Substitutions in a nanobody against QueF

The target is the NADPH-dependent 7-cyano-7-deazaguanine reductase QueF from a Gammaproteobacteria bacterium: MDSHPLSLSIEPEEEADVTEELSTSLFRSLCPVTSQPDWATIYIRYKGNKINHKSLLKYLLSYRNHQGFHEECVERIFSDILQRIRIDELFVRANFLRRGGIEINPVRVTPGNSPEIIREIRQ

The starting nanobody, numbered sequentially along its chain, is: QVQLVESGGGSVQAGGSLRLSCAASGYTDFLENMGWFRQAPGKEREGVAALTVFNGSTYYADSVKGRFTVSLDNAKNTVYLQMNSLKPEDTALYYCAATDGIVVRRYGVPSYDYWGQGTQVTVSA

Folding the sequences together gives this model.
Amino acid sequence: MDSHPLSLSIEPEEEADVTEELSTSLFRSLCPVTSQPDWATIYIRYKGNKINHKSLLKYLLSYRNHQGFHEECVERIFSDILQRIRIDELFVRANFLRRGGIEINPVRVTPGNSPEIIREIRQ
Amino acid sequence: QVQLVESGGGSVQAGGSLRLSCAASGYTDFLENMGWFRQAPGKEREGVAALTVFNGSTYYADSVKGRFTVSLDNAKNTVYLQMNSLKPEDTALYYCAATDGIVVRRYGVPSYDYWGQGTQVTVSA
């Protein structure tokens, strides 16, 4: 019963290399056990070919009916971006809204990332 | 694609009130933040008040906290700034601004994508 995210919607901008910090609080997925909504803020920091922001939003919104654990969602977002966009450095974190007193903030980074960046995002 | 039009500016004596409106047009369903900025002559533009559309969370500059209120009417795609207890130092050109659902951040601070033309607020002593 899983919806599959629209990874093919992720598009680069033509001939642009950038360093950007992006976020969105419009992300939602479904708990695979309870089917209840899991709302999150997604943070993306990257260096590489500029990502088309509208295409990225369309992709992230496609998770609305995706059943996936929090860490699996972050792993998929990280992998899908790397497959679609030429990226030199990538950092992805999700801050899921607390439910039942549990806070889960999964992180994925490309090798060689700074521990300071990881600590900053987790805070 | 998204256009913002401010209204409600004008002249008022100190202690008075004004209500600014900002109507958003285009398809605005995925805007994340909307807010108000101001610029007095010879000064840099500064943030005044903002809200997050999804959950209604608000932010205010210290200089206006307790006097100004930002609110949203989703049915009209319109954000408001209620300005009470106005002071001469509130005199400025007031701008409405909004972010897309993907917020670009510079040094952690949101960069606003869409801007109105501005509406003048003048507060006389």
């Amino acid at each position: 019963m899983d919806s599959h995210p629209l990874s093919l919607s992720i598009e680069p901008e033509e001939e642009a290399d950038v360093t950007e910090e992006l976020s969105t609080s419009l992300f939602r997925s479904l708990c695979p056990v309870t089917s209840q909504p899991d709302w999150a803020t997604i943070y993306i920091r990257y260096k590489g070919n500029k990502i088309n922001h509208k295409s990225l939003l369309k992709y992230l919104l496609s998770y609305r009916n995706h059943q996936g654990f929090h860490e699996e969602c972050v792993e998929r977002i990280f992998s899908d971006i790397l497959q679609r966009i030429r990226i030199d450095e990538l950092f992805v974190r999700a801050n899921f809204l607390r439910r039942g007193g549990i806070e889960i903030n999964p992180v994925r980074v490309t090798p060689g990332n700074s521990p300071e960046i990881i600590r900053e995002i987790r805070q | 694609q998204v256009q913002l039009v401010e209204s409600g500016g004008g002249s008022v004596q100190a202690g008075g009130s004004l209500r600014l409106s900002c109507a958003a047009s285009g398809y605005t369903d995925f805007l994340e933040n909307m807010g108000w900025f101001r610029q007095a002559p010879g000064k840099e533009r500064e943030g005044v008040a903002a809200l997050t559309v999804f959950n209604g969370s608000t932010y205010y500059a210290d200089s206006v906290k307790g006097r100004f209120t930002v609110s949203l009417d989703n049915a009209k795609n319109t954000v408001y700034l209620q300005m009470n207890s106005l002071k001469p130092e509130d005199t400025a050109l007031y701008y409405c601004a909004a972010t897309d659902g993907i917020v670009v951040r510079r040094y952690g601070v949101p960069s606003y994508d869409y801007w109105g033309q501005g509406t003048q607020v003048t507060v006389s002593a």

All structures and binding effects here are computed predictions, not laboratory measurements.

1. Q: The binder's Arg105, in CDR3, lies against target Glu21, pairs backbones with it and hydrogen-bonds to target Ser23. Is Arg105Tyr positive, negative or null for predicted affinity? A: Strongly negative, most likely. No reliable complex emerges, so the starting design remains the reference. A rigid ring may be unable to replace arginine's flexible, positively charged reach beside this acidic strand residue.

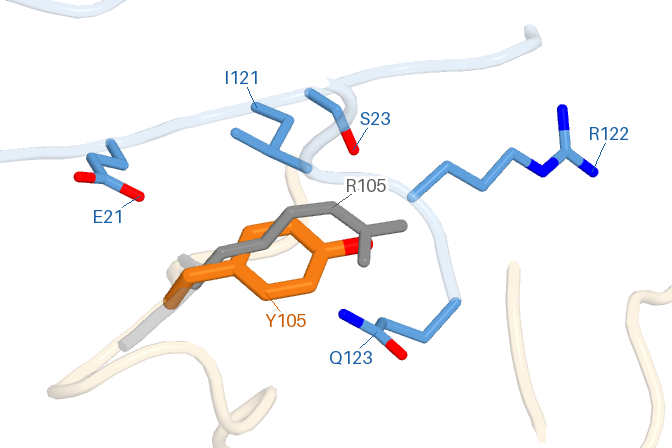
Arg105Tyr near target Glu21 and Ser23, with the old side chain gray, the new one orange and target residues blue. Here and below, any dashes link polar atoms that lie close in one sampled model; some don't hold up in repeat predictions, and the text doesn't count them.

2. Q: In CDR1, Glu32 hydrogen-bonds to target Thr24 and Ser25, while CDR3's Tyr107 grazes target Glu21. Which way does Glu32Val/Tyr107Trp shift predicted affinity? A: Sharply downward, with no dependable binding position. Valine cannot make side-chain hydrogen bonds and tryptophan adds bulk, but either could be responsible.

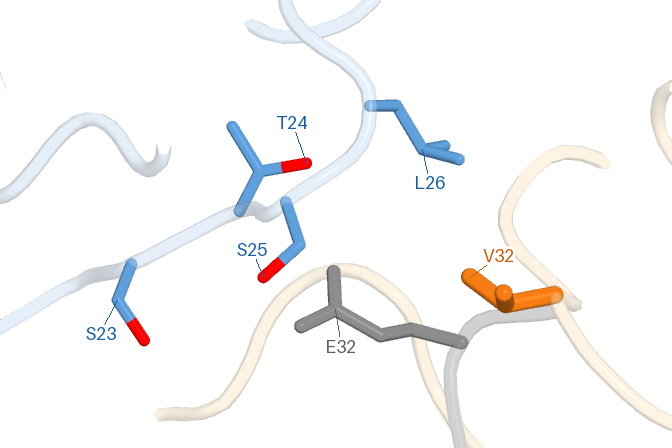
Glu32Val beside target Thr24 and Ser25.

3. Q: The backbone of CDR3's Gly101 hydrogen-bonds to target Thr24, and Arg105 holds target Glu21 and Ser23. Is Gly101Ser/Arg105Tyr expected to be neutral for binding? A: No, it is very detrimental, and the modelled placement is uncertain. Arg105Tyr does comparable harm alone, so this step says little about serine.

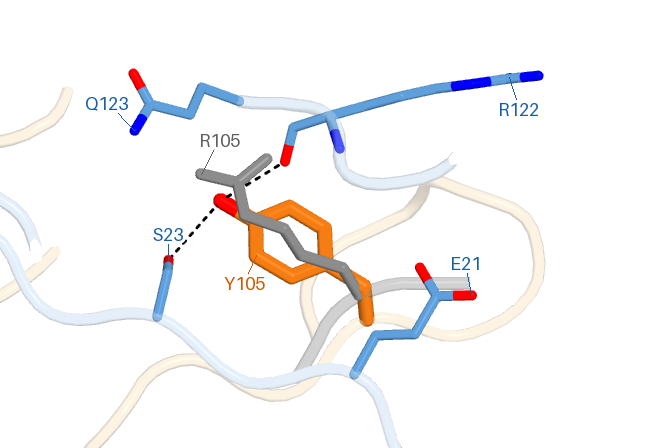
Arg105Tyr near target Glu21 and Ser23.

4. Q: Asn55, in CDR2, has no consistent contact with the target. Does Asn55Arg reduce predicted affinity? A: No, it raises it, and this design becomes the reference. Arginine reaches Leu97 on a target strand, probably because its long side chain spans a gap that asparagine cannot.

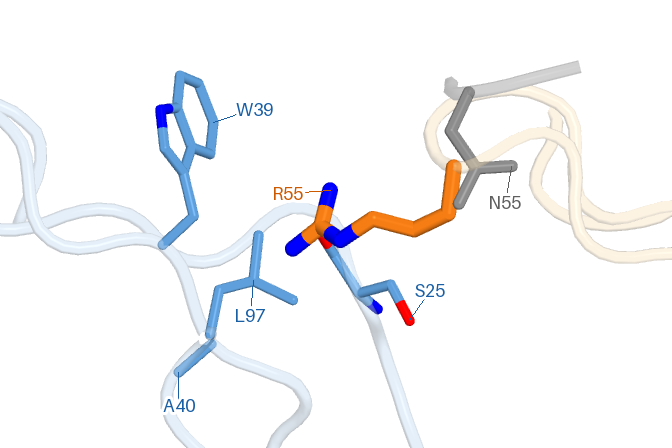
Asn55Arg near target Trp39 and Leu97.

5. Q: The binder's Asn33 makes no lasting target contact, and CDR2's Phe54 rests against target Trp39. Where does predicted affinity move with Asn33Thr/Phe54Val? A: Upward, and both substitutions are carried forward. Thr33 also lacks lasting contact, while Val54 meets target Leu26 as well as Trp39. The binder's Glu32 gains target Leu26 but loses its hydrogen bond to Thr24, and the binder's Tyr59 reaches target Ile121. A smaller side chain at 54 may let the loops settle closer, though neither substitution can be credited alone.

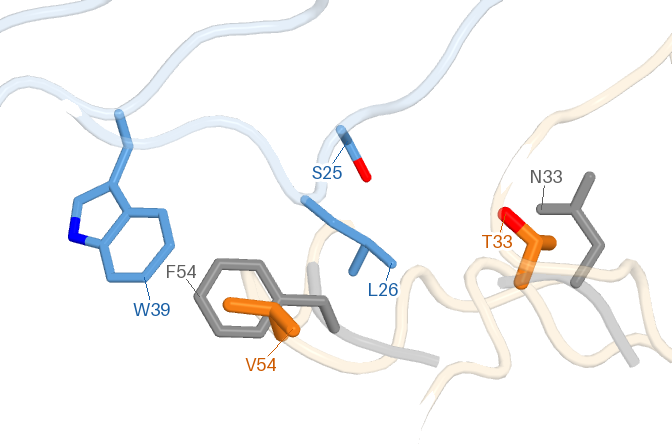
Asn33Thr/Phe54Val with target Ser25, Leu26 and Trp39.

6. Q: CDR3's Gly108 makes a backbone hydrogen bond to target Glu21. Does Gly108Ser rate as positive, negative or null for affinity? A: Heavily negative, most likely, and no convincing complex forms in the model. Glycine fits tight spaces and allows unusual backbone angles, and this stretch of loop may need either property.

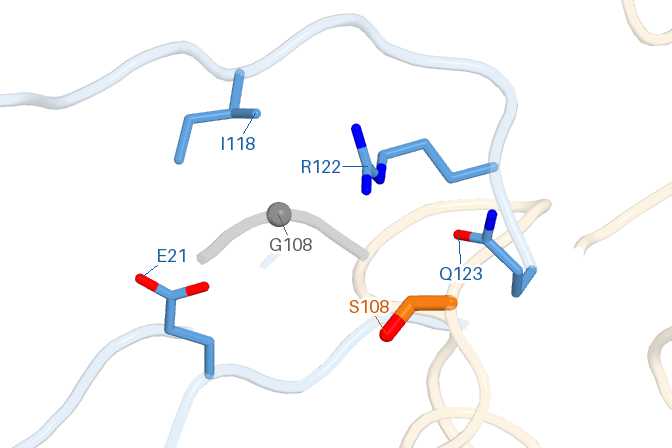
Gly108Ser, laid onto the earlier design's pose, near target Glu21 and Arg122.

7. Q: In this reference, the binder's Arg55 only brushes target Ser25, Trp39 and Leu97, and Gly108 bonds to target Glu21. In which direction does Arg55His/Gly108Ala shift affinity? A: Downward; it likely drops steeply, with no trustworthy placement. Step 6 makes the loss of glycine a suspect, but the shorter histidine could contribute too.

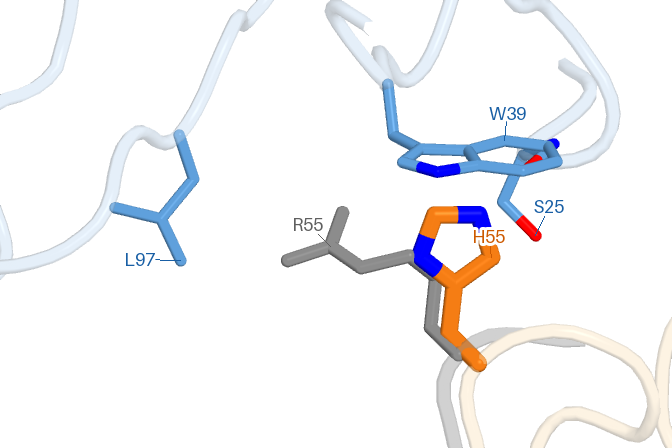
Arg55His, laid onto the earlier design's pose, near target Ser25, Trp39 and Leu97.

8. Q: CDR3's Val104 sits against target Leu22. Is Val104Ile a neutral change for predicted binding? A: No, it is detrimental. Isoleucine keeps Leu22 and adds His53 on a target helix, so the contacts do not explain the loss. The extra carbon may crowd an already snug fit.

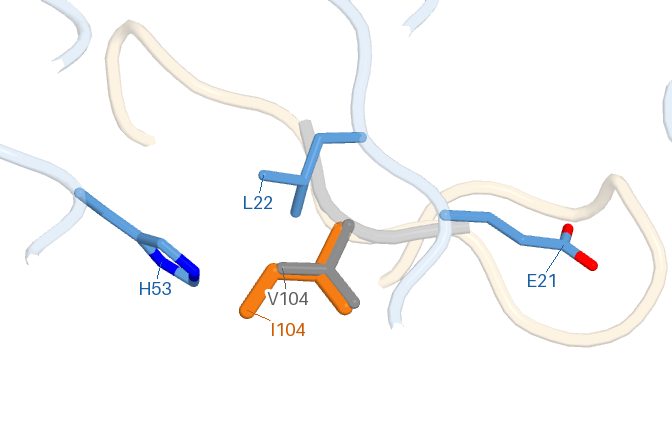
Val104Ile beside target Leu22 and His53.

9. Q: CDR2's Thr52 lightly touches target Ser25, and Gly108 bonds to target Glu21. Does Thr52Tyr/Gly108Ser reduce predicted affinity? A: Yes, greatly, and the binder finds no reliable position. Gly108Ser is enough to do this alone, leaving tyrosine's effect unknown.

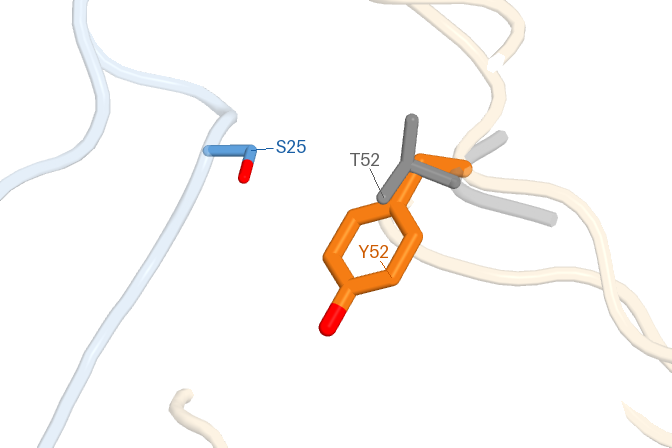
Thr52Tyr beside target Ser25.

10. Q: The binder's Glu32 lies along target Thr24, Ser25 and Leu26, hydrogen-bonding to both the side chain and backbone of Ser25. Which way does predicted affinity move with Glu32Asp? A: Upward, giving a new reference. Aspartate touches only Ser25 and keeps the bond to its backbone, while the binder's Thr52 now settles against that serine too. The shorter acid may hold this target loop with less slack, even with fewer contacts.

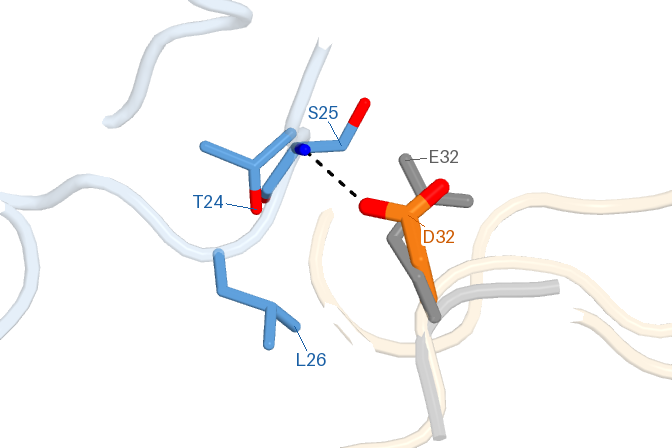
Glu32Asp beside target Thr24, Ser25 and Leu26.

11. Q: The binder's Val54 nestles against target Leu26 and Trp39. Is Val54Leu positive, negative or null for affinity? A: Negative, most likely. Leucine keeps both partners and the binder's Arg105 gains target Tyr43, but Arg55 no longer rests on target Ser25. Extra bulk may nudge CDR2 outward, consistent with a preference for compact side chains here.

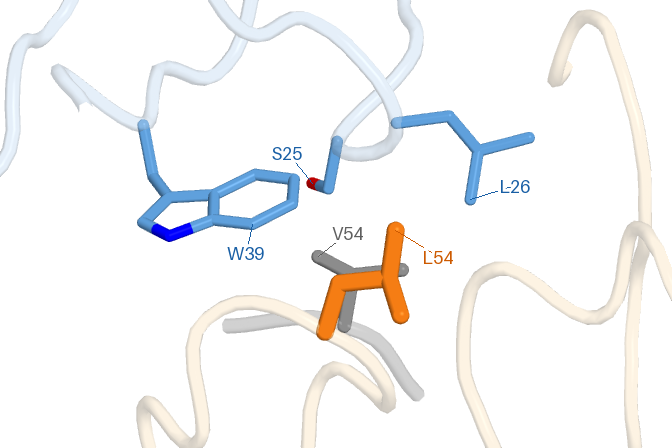
Val54Leu beside target Leu26 and Trp39.

12. Q: CDR3's Val103 pairs backbones with target Ser23. In which direction does Val103Ser shift affinity? A: Downward; it likely drops. The pairing survives and the binder's Arg105 gains target Leu22 and Tyr43, but Gly108 loses its bond to target Glu21 and Arg55 its contact with target Ser25. Branched valine favors an extended backbone, so it may hold the loop in shape better than serine.

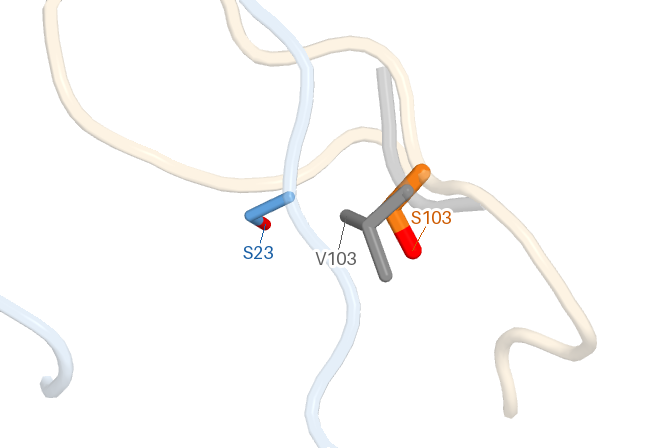
Val103Ser beside target Ser23.

13. Q: CDR3's Pro110 just skims target Glu120 and Ile121. Is Pro110Ala expected to be neutral for binding? A: No, it is highly detrimental. Alanine makes no consistent contact, and the binder again loses Gly108's bond to target Glu21 and Arg55's contact with target Ser25. Proline's ring probably braces the loop, which would matter more than its own slight contact.

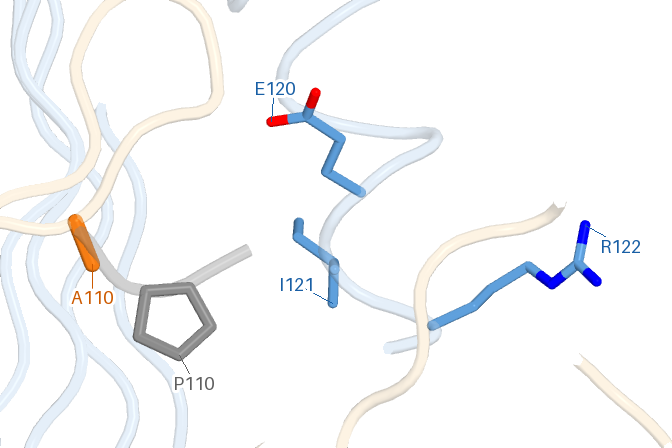
Pro110Ala near target Glu120, Ile121 and Arg122.

14. Q: The binder's Gly101 and Tyr107 make backbone hydrogen bonds to target Thr24 and Glu21, respectively. Does Gly101His/Tyr107Lys reduce predicted affinity? A: Yes, by a wide margin. His101 keeps its bond and reaches target Leu57, but Lys107 only grazes target Glu21 and Arg119, and the binder's Ile102 loses target Leu56. Histidine may displace its neighbor, or lysine may loosen the loop; this step cannot separate them.

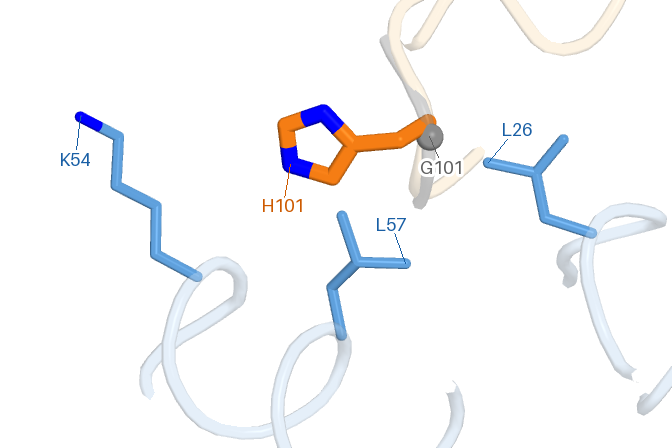
Gly101His near target Leu26, Lys54 and Leu57.

15. Q: The binder's Arg55 now lies against target Ser25 and Ala40 and hydrogen-bonds to target Thr41 and Asn95. Where does predicted affinity move with Arg55Gln? A: Nowhere much, and the reference keeps arginine. Glutamine gives up Asn95 but bonds to Thr41 and the backbones of Ser25 and Ala40. Reach and hydrogen bonding thus seem more important here than positive charge.

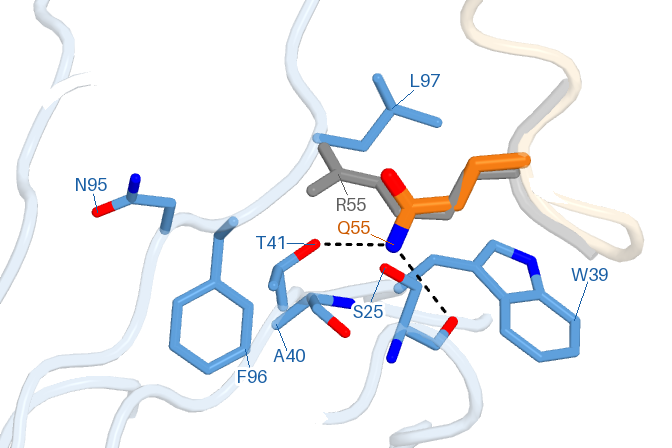
Arg55Gln among target Ser25, Ala40, Thr41 and Asn95.

16. Q: CDR1's Phe30 leans on Leu61 of a target helix. Does Phe30Leu rate as positive, negative or null for affinity? A: Null, most likely, so phenylalanine stays. Leucine contacts target Leu26 instead, while the binder's Tyr59 gains target Gln123 and Arg105 bonds to the backbone of target Arg122. One hydrophobic contact apparently stands in for another.

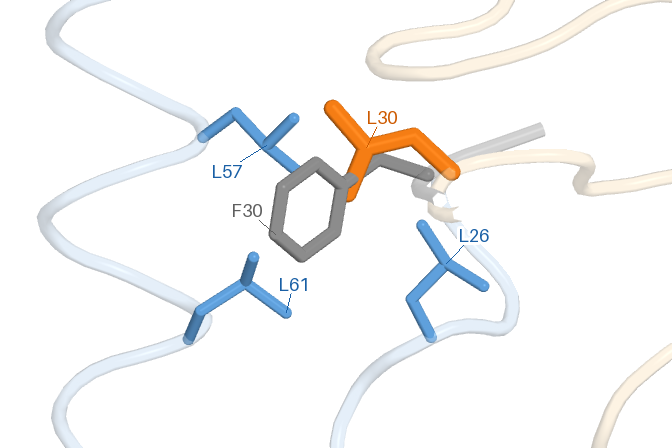
Phe30Leu near target Leu26, Leu57 and Leu61.

17. Q: CDR2's Tyr59 lies against target Glu120 and Ile121. In which direction does Tyr59Glu shift affinity? A: Neither; it is likely about unchanged, and tyrosine stays. Glutamate only brushes Ile121, and the binder's Arg55 loses its contact with target Ser25. The ring's contact with the end of the target chain seems to contribute little.

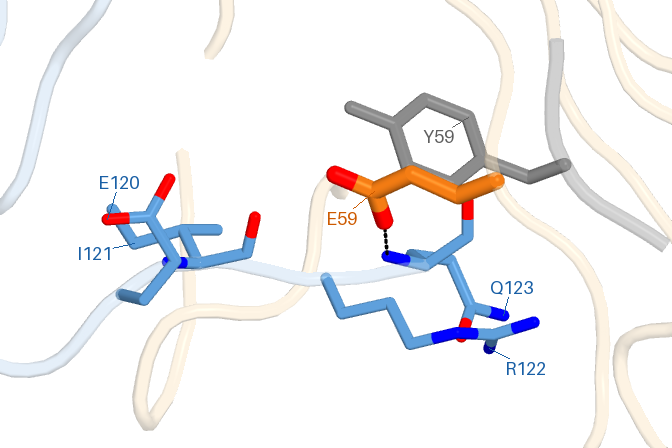
Tyr59Glu near target Glu120 and Ile121.

The best design is the reference from step 10, carrying Glu32Asp/Asn33Thr/Phe54Val/Asn55Arg. It is predicted to bind far better than the start, with a confidently modelled interface.

Its sequence is: QVQLVESGGGSVQAGGSLRLSCAASGYTDFLDTMGWFRQAPGKEREGVAALTVVRGSTYYADSVKGRFTVSLDNAKNTVYLQMNSLKPEDTALYYCAATDGIVVRRYGVPSYDYWGQGTQVTVSA

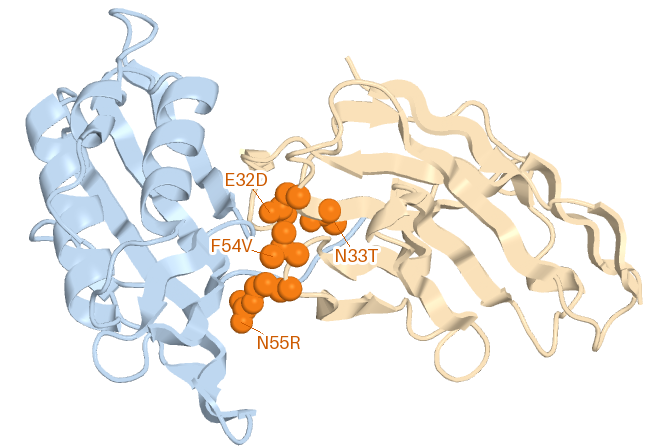
The whole final complex, with the target pale blue, the binder pale orange and side chains that differ from the start as orange spheres.

The predictions favor a CDR3 that runs along target Glu21 to Thr24, attached by backbone hydrogen bonds from binder positions 101, 103, 105, 107 and 108. Its Ile102, never varied here, supplies hydrophobic contact with target Leu22, Thr24, His53, Leu56 and Leu57. The loop fares best with valine at 103 and 104, arginine at 105, glycine at 108 and proline at 110. Gly101 and Tyr107 are prudent to keep, though neither is tested alone.

Around the target's Ser25, the predictions favor a short acid at binder position 32, a compact hydrophobic residue at 54 against target Leu26 and Trp39, and a long hydrogen-bonding side chain, arginine or glutamine, at 55 toward target Thr41. Binder position 30 accepts either phenylalanine or leucine, and 59 either tyrosine or glutamate. They argue against extra bulk at 54 or 104, tyrosine at 105, and substitutions likely to disturb CDR3's shape, even where the original residue hardly touches the target.